# Fitting an Antibody Fv to a NifU Family Protein

The binder covers a largely helical surface of a NifU family protein from Erysipelotrichaceae, where lysines and glutamates lie alongside aromatic and aliphatic side chains.

Target: MNEKKVEKVLDKIRPYIQRDGGDVTLDHLQDDIAYVRFHGACVGCMSLDATFYGGIRDLLLEELPQLRDVRIISDNMY

Starting design: VH: EVQLEQSGAELMKPGASVKISCKATGYTSRANIIEWIKQRPGHSLEWIGEIILILGAAYYNEKVKGKVTFTADASSNTAYMQLSSLTSEDSAVYYCARDIGSNIYWGQGTTLTVSS VL: DIELTQSPATLSVTPGDSVSLSCRASQSVDDDLHWYQQKSHESPRLLIKYASELASGIPSRFSGSGSGTDFTLSINSVETEDFGVYFCQQDLRPPYTFGGGTKLDIK

Predicted starting complex, target first:
Amino acid sequence: MNEKKVEKVLDKIRPYIQRDGGDVTLDHLQDDIAYVRFHGACVGCMSLDATFYGGIRDLLLEELPQLRDVRIISDNMY
Amino acid sequence: EVQLEQSGAELMKPGASVKISCKATGYTSRANIIEWIKQRPGHSLEWIGEIILILGAAYYNEKVKGKVTFTADASSNTAYMQLSSLTSEDSAVYYCARDIGSNIYWGQGTTLTVSS
Amino acid sequence: DIELTQSPATLSVTPGDSVSLSCRASQSVDDDLHWYQQKSHESPRLLIKYASELASGIPSRFSGSGSGTDFTLSINSVETEDFGVYFCQQDLRPPYTFGGGTKLDIK
Repeated sequence: MNEKKVEKVLDKIRPYIQRDGGDVTLDHLQDDIAYVRFHGACVGCMSLDATFYGGIRDLLLEELPQLRDVRIISDNMY
Repeated sequence: EVQLEQSGAELMKPGASVKISCKATGYTSRANIIEWIKQRPGHSLEWIGEIILILGAAYYNEKVKGKVTFTADASSNTAYMQLSSLTSEDSAVYYCARDIGSNIYWGQGTTLTVSS
Repeated sequence: DIELTQSPATLSVTPGDSVSLSCRASQSVDDDLHWYQQKSHESPRLLIKYASELASGIPSRFSGSGSGTDFTLSINSVETEDFGVYFCQQDLRPPYTFGGGTKLDIK
């Protein structure tokens, strides 16, 4: 699995996240598992819940069938 | 296998609006990014934009500013493209496409004819 | 916008000839360059994805090469079913763009 291909898909969703003051990055790729990190002041205060993160996970897995999994890394302790 | 089924041909008058649909079916149909492409007779293909169905997030080619609106019904895996204020320059075949894995899947095309 | 220039505009060949079609980008598109075939009254059909990856169900007489700005689609021993128009497309940067096409014609 190529990090460039993961980043290409993330670039499509990043403007949507940035509109609300956040950001999204690929933290790392290991064993065909993409570890995706959400950042910004609104990570804990937006309507970003398990359903939204699940939707992003599903999007990445659909767009990149070679991925085994996508895991969301949160900077917040909540 | 992914299949894209588009709505049928449209014959419209100048100034009207039209809505074209693209329904995705197959294993990967739920979380989709759908591309929209225009082809006028005798011309190359022109990217109109894309919509991320589950987010409702639409991104447009600057050249279609104010002409095109994308919407989606994620529960039915259907993307819609509305064209407004139709002119003869909007007469074209419109395709939806799905870039996934090792392939790029294309709908059958929707022919729009704008005639006075 | 990234402009894709295809050459030649028309290429006339007989079945059995081998041909090469050129696509040049105005700036690097890495390997995010795809090739399509379009026959009259049909949707585009993907031939080559990512410059050189043969799409599923495409005959091995088709091949792609290149990276950056200069790309080539090659057809070894053209068959009568290969006549039509060929397009390159980049999707590295929006707006995604297509070349003007090369018409492969019988002569």

Binder residues carry H: (heavy chain) or L: (light chain), and target residues have no prefix. Numbering is sequential along each chain. All structures are computed, and each outcome comes from comparing predicted interfaces, not from measurement. Each mutant is built on the working design, the best so far, and only improvements carry forward.

## CDR-H1 and the light-chain loops

Problem. Would the H:N32D mutant outcompete the starting design for the target?

Solution. No, it is predicted to lose. H:Asn32 in CDR-H1 only grazes Glu62. Aspartate puts a negative charge beside that glutamate, probably repelling it, and the salt bridge from H:Arg98 to Glu63 disappears.

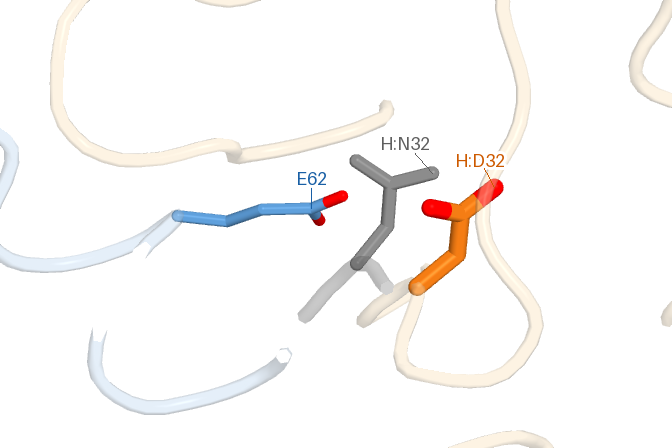
H:N32D beside Glu62, with the old side chain gray, the new one orange and target residues blue. Each close-up shows one of several predicted models, with close polar atoms joined by dashes; the text goes by what most predictions agree on, which may be fewer bonds.

Problem. Gain, loss or no change from L:D32Y with L:P94M?

Solution. A predicted gain, and both edits enter the working design. In CDR-L1, tyrosine trades a salt bridge with Lys8 for packing against Lys8 and Asp11 and a hydrogen bond to Asp11. In CDR-L3, methionine reaches Pro15 and Tyr16, where proline had no lasting contact. The pose shifts, bringing H:Glu50 and H:Ile52 onto Tyr16. Added packing may explain the gain, but this mutant cannot divide the credit.

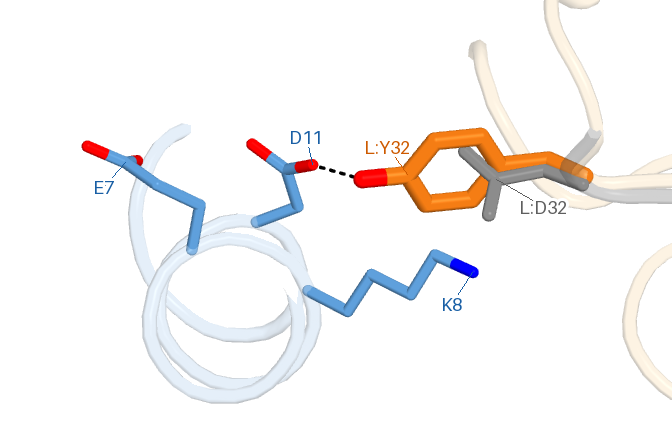
L:D32Y near Glu7, Lys8 and Asp11, with the old binder overlaid on the new pose.

## CDR-H2 at Phe52

Problem. If we make H:L55W, do we lose affinity?

Solution. Yes, predicted affinity falls sharply. H:Leu55 rests against Phe52, and tryptophan touches Ile56 as well. The contacts do not explain the loss, though the indole may be too bulky here.

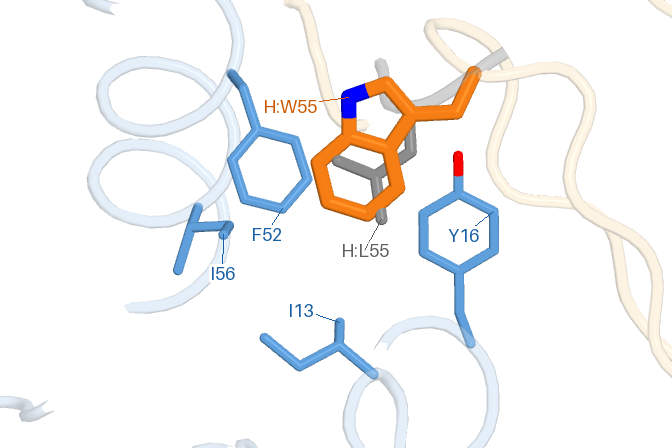
H:L55W among Ile13, Tyr16, Phe52 and Ile56.

Problem. Does H:L55F do anything to binding at all?

Solution. Yes, it weakens modelled binding. Phenylalanine adds Tyr16 and Ile56 to the Phe52 contact, but the pose shifts, and H:Glu50 and H:Ile52 let go of Tyr16. Both aromatic rings touch more than leucine yet fare worse, suggesting that shape matters here.

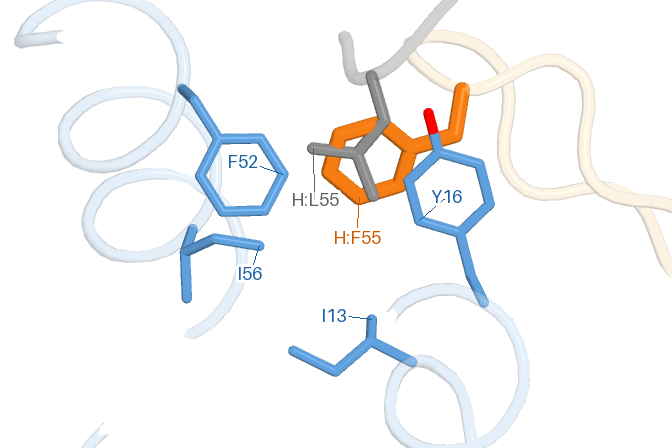
H:L55F among Ile13, Tyr16, Phe52 and Ile56.

## CDR-H3 and the light chain at the charged patches

Problem. With H:I100R, would the complex be more or less stable?

Solution. About equally stable, as computed. H:Ile100 in CDR-H3 lies against Glu62 and Glu63. Arginine keeps both contacts, reaches Pro65, and adds a salt bridge to Glu62 and a hydrogen bond to its backbone. The H:Gly101 backbone loses its hydrogen bond to Glu63, perhaps offsetting these additions.

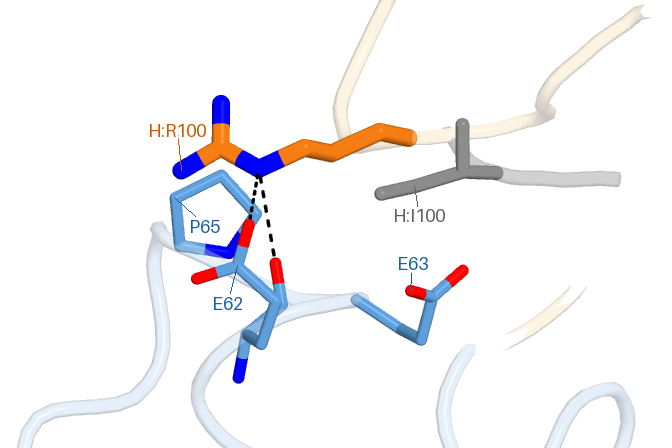
H:I100R with Glu62, Glu63 and Pro65.

Problem. How does L:Y32E affect recognition of the target?

Solution. Predicted recognition suffers. Glutamate forms a salt bridge with Lys8 but gives up tyrosine's packing and its hydrogen bond to Asp11. The pose shifts, and H:Glu50 and H:Ile52 leave Tyr16. A complementary charge seems a poor substitute for the ring.

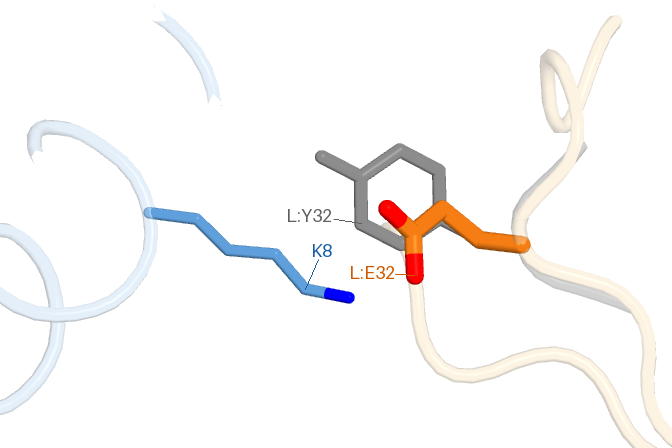
L:Y32E beside Lys8, with the old binder overlaid on the new pose.

Problem. Would the L:Y32A mutant outcompete the working design?

Solution. No, it is expected to lose. Alanine is too short to hold Lys8 or Asp11, and the same heavy-chain contacts with Tyr16 vanish. Both replacements retain L:Met94, so the tyrosine appears to matter in its own right.

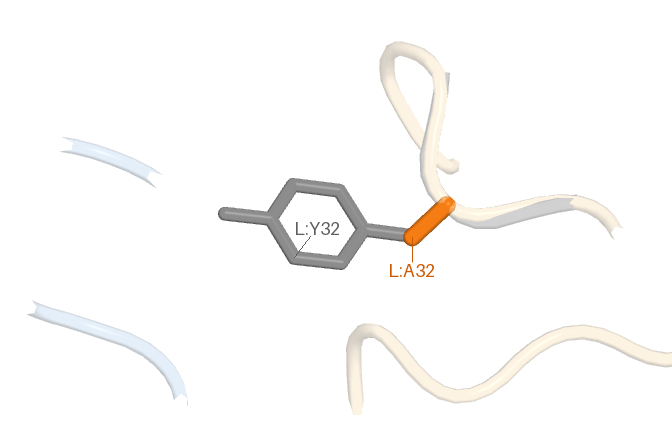
L:Y32A, with the old binder overlaid on the new pose and no target residue close enough to draw.

Problem. Gain, loss or no change from L:L92R?

Solution. A computed gain, so the edit joins the working design. L:Leu92 in CDR-L3 has no persistent target contact, and arginine only brushes Asp11. Attraction between their opposite charges is plausible, but so faint a contact leaves the cause uncertain.

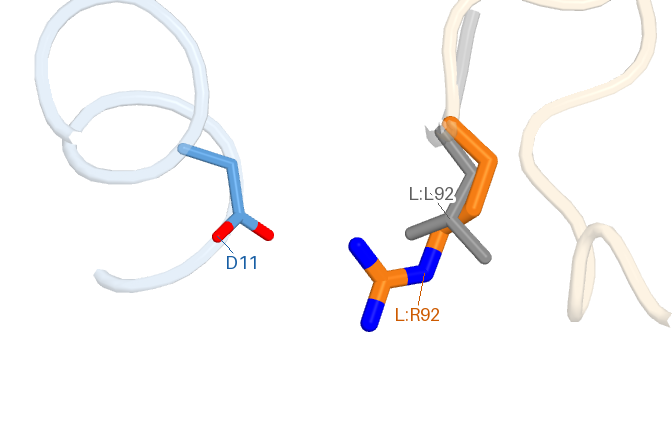
L:L92R near Asp11.

Problem. If we make H:I100R in this new working design, do we lose affinity?

Solution. No, predicted affinity stays about level. A salt bridge with Glu62 replaces isoleucine's packing against Glu62 and Glu63. Pairing charges means partly stripping them of water, which may cancel the benefit.

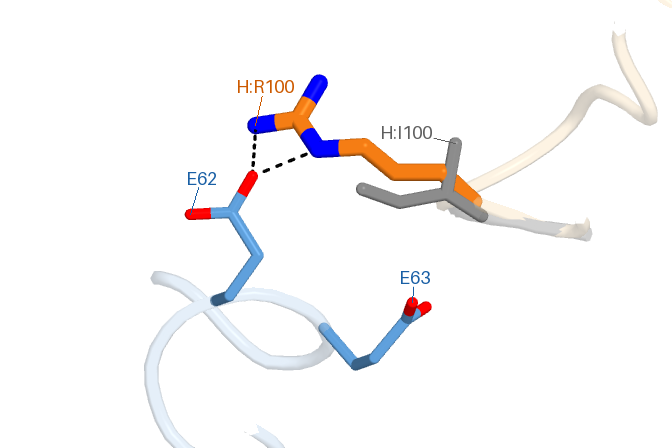
H:I100R with Glu62 and Glu63.

## CDR-H2 around Tyr16 and Arg19

Problem. Does H:A58S do anything to binding?

Solution. Not really, it is modelled as neutral. Both residues hydrogen-bond to Arg19 through their own backbone, so the added hydroxyl probably has little to contribute.

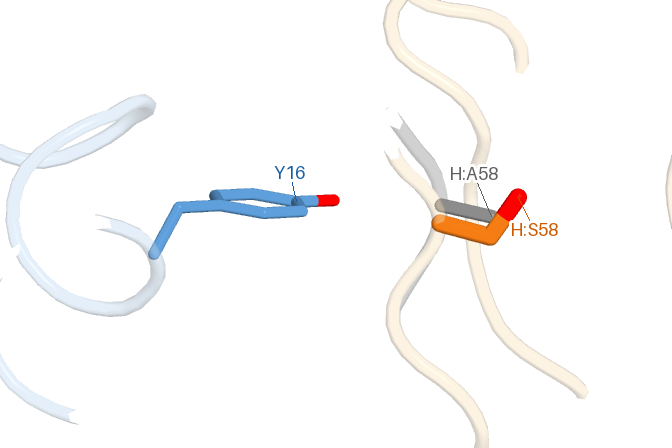
H:A58S near Tyr16.

Problem. Would H:L53P make the complex more or less stable?

Solution. Predicted stability is about equal. Neither leucine nor proline keeps in touch with the target. Elsewhere, H:Leu55 gains Ile56 while CDR-H3 loses contacts with Lys12 and Glu62, apparently at little net cost.

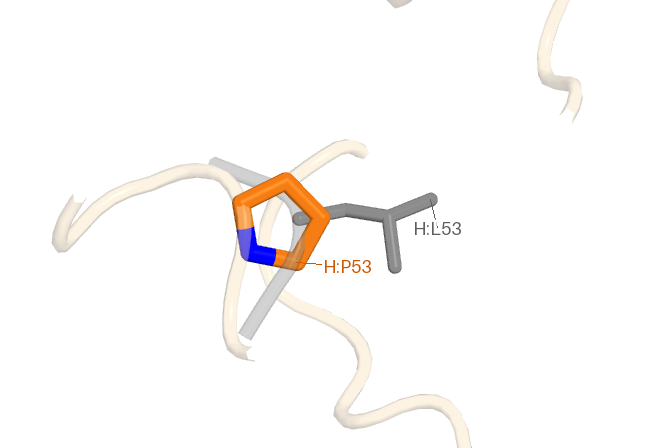
H:L53P, with no target residue close enough to draw.

Problem. What does H:I52L do to recognition?

Solution. Predicted recognition improves, and this mutant becomes the working design. Both isomers lie against Tyr16, but the pose shifts. In CDR-H1, H:Thr28 gains hydrogen bonds to Glu62 and H:Ser29 bonds to the Gly55 backbone, while H:Arg98 and H:Ile100 release Glu62. Moving the side chain's branch point may let the heavy chain settle more favorably.

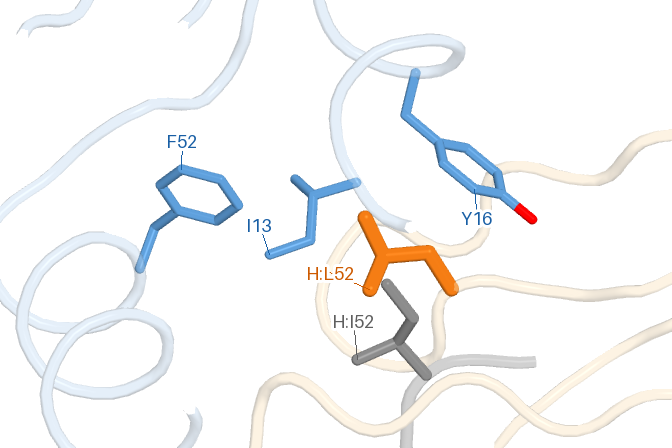
H:I52L among Ile13, Tyr16 and Phe52.

## Across the loops of both chains

Problem. Would a mutant with H:S29G and H:L55E outcompete the working design?

Solution. No, it is predicted to lose. Glycine in CDR-H1 surrenders serine's contacts with Gly55, Asp58, Leu59 and Glu62. Glutamate in CDR-H2 keeps Phe52 and adds Ser47, but brings its charge near Asp20. Lost contacts, repulsion or both could be responsible.

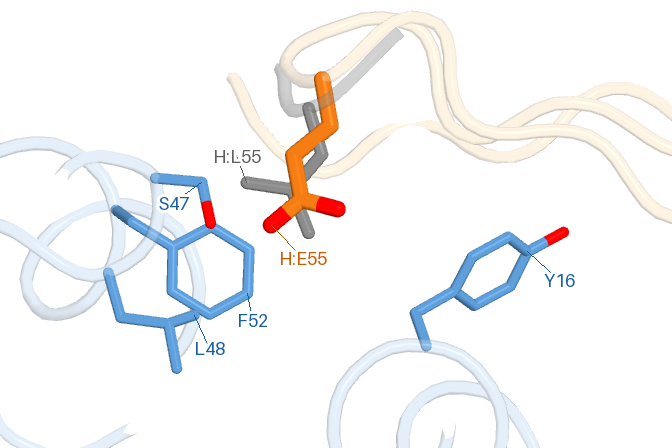
H:L55E with Tyr16, Ser47, Leu48 and Phe52.

Problem. Gain, loss or no change from H:R98I with L:Y50K?

Solution. A large predicted loss. Isoleucine in CDR-H3 cannot maintain arginine's salt bridge with Glu63. In CDR-L2, tyrosine's packing against Lys8 gives way to a lysine paired with the target's Asp31, and the binder adopts a different pose. Either original residue may help set the orientation, but their effects are not separated.

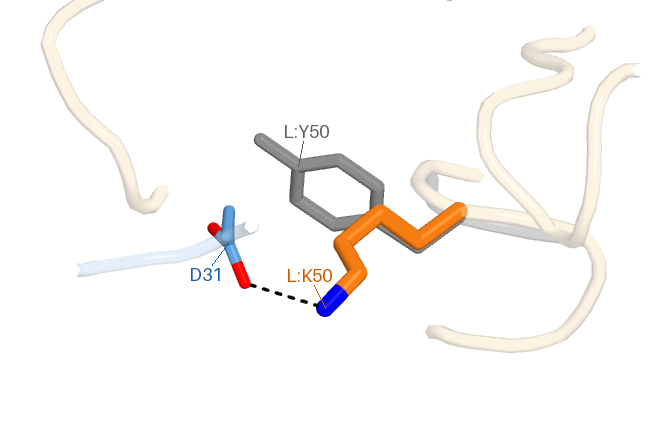
L:Y50K beside the target's Asp31, with the old binder overlaid on the new pose.

Problem. If we make H:D99W, do we lose affinity?

Solution. Yes, computed affinity falls. H:Asp99 in CDR-H3 holds Lys12 by a salt bridge and a backbone hydrogen bond. Tryptophan instead leans on Val9, Lys12 and Leu59, which apparently cannot compensate for those polar interactions.

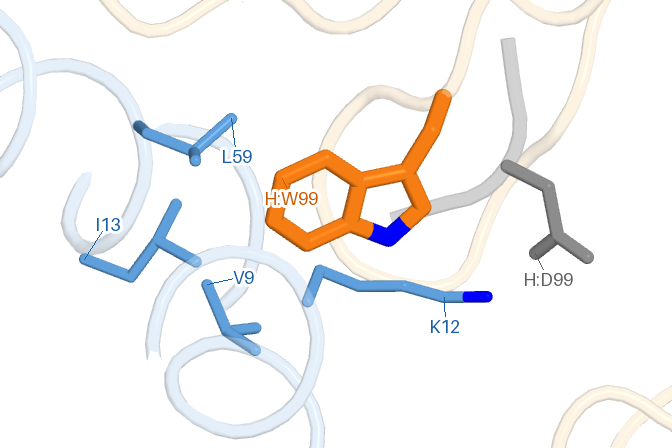
H:D99W among Val9, Lys12, Ile13 and Leu59.

Problem. Does H:A58S do anything now that H:Leu52 is present?

Solution. Not really, the prediction is again neutral. The backbone hydrogen bond to Arg19 persists with either side chain.

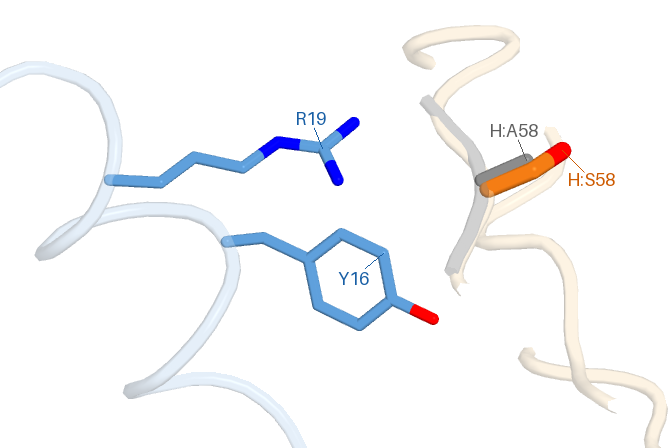
H:A58S with Tyr16 and Arg19.

Problem. With H:N32S and H:I100R together, would the complex be more or less stable?

Solution. Less stable, as modelled. Neither asparagine nor serine engages the target steadily. H:Ile100 now sits against Lys12 and Leu59, which arginine abandons for a salt bridge with Glu62, and CDR-H1 loses hydrogen bonds to Glu62 and Gly55. Arginine, neutral earlier, may suit this pose less well, but the serine could also contribute.

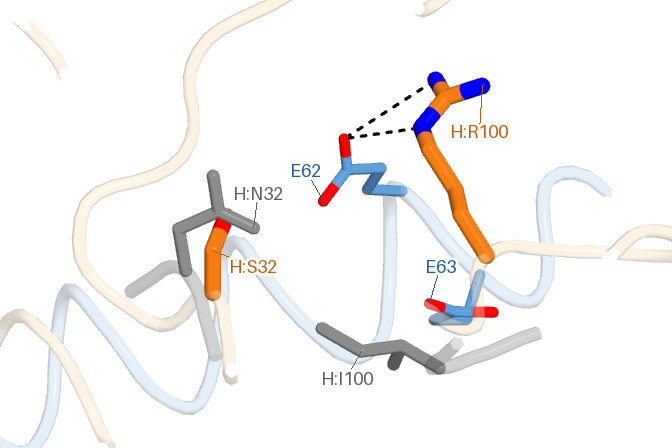
H:I100R and H:N32S with Glu62 and Glu63, the old binder overlaid on the new pose.

Problem. How does H:S102D affect recognition?

Solution. Predicted recognition looks essentially the same. H:Ser102 in CDR-H3 only skims Glu63, whereas aspartate forms a salt bridge with Lys5, and L:Asp31 gains another with Lys4. These pairs may be too exposed to water to add much.

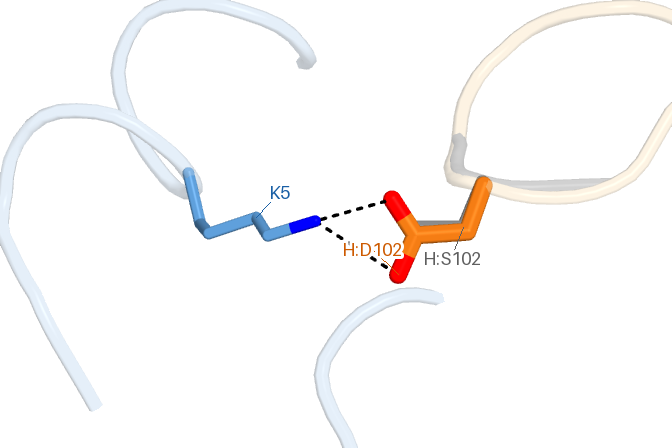
H:S102D beside Lys5.

## The whole interface

The best design carries H:I52L, L:D32Y, L:L92R and L:P94M. It is predicted to bind far better than the start, with a confidently modelled interface.

Final design: VH: EVQLEQSGAELMKPGASVKISCKATGYTSRANIIEWIKQRPGHSLEWIGEILLILGAAYYNEKVKGKVTFTADASSNTAYMQLSSLTSEDSAVYYCARDIGSNIYWGQGTTLTVSS VL: DIELTQSPATLSVTPGDSVSLSCRASQSVDDYLHWYQQKSHESPRLLIKYASELASGIPSRFSGSGSGTDFTLSINSVETEDFGVYFCQQDRRMPYTFGGGTKLDIK

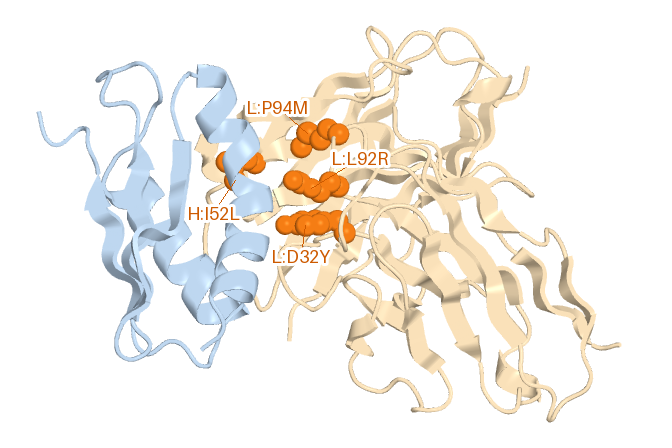
The final complex, with the target pale blue, the binder pale orange and side chains that differ from the start as orange spheres.

On the light chain, the predictions favor L:Tyr32 across Lys8 and Asp11 over an acidic or small residue, and arginine over leucine at L:92. L:Met94 covers Pro15 and L:Tyr50 meets Lys8, though neither is tested alone. Lys12 appears to want acidic partners, supplied by H:Asp99 and L:Asp91.

On the heavy chain, they favor medium-sized aliphatic side chains against the aromatic patch: H:Leu52 on Tyr16 and H:Leu55 on Phe52. The preferred pose also keeps H:Glu50 bonded to Tyr16, small polar H:Thr28 and H:Ser29 near Glu62, and H:Arg98 paired with Glu63.

The predictions argue against aromatic rings at H:55, tryptophan at H:99 and negative charge beside Glu62. An extra salt bridge to Glu62 or Lys5 is not, by itself, expected to strengthen binding.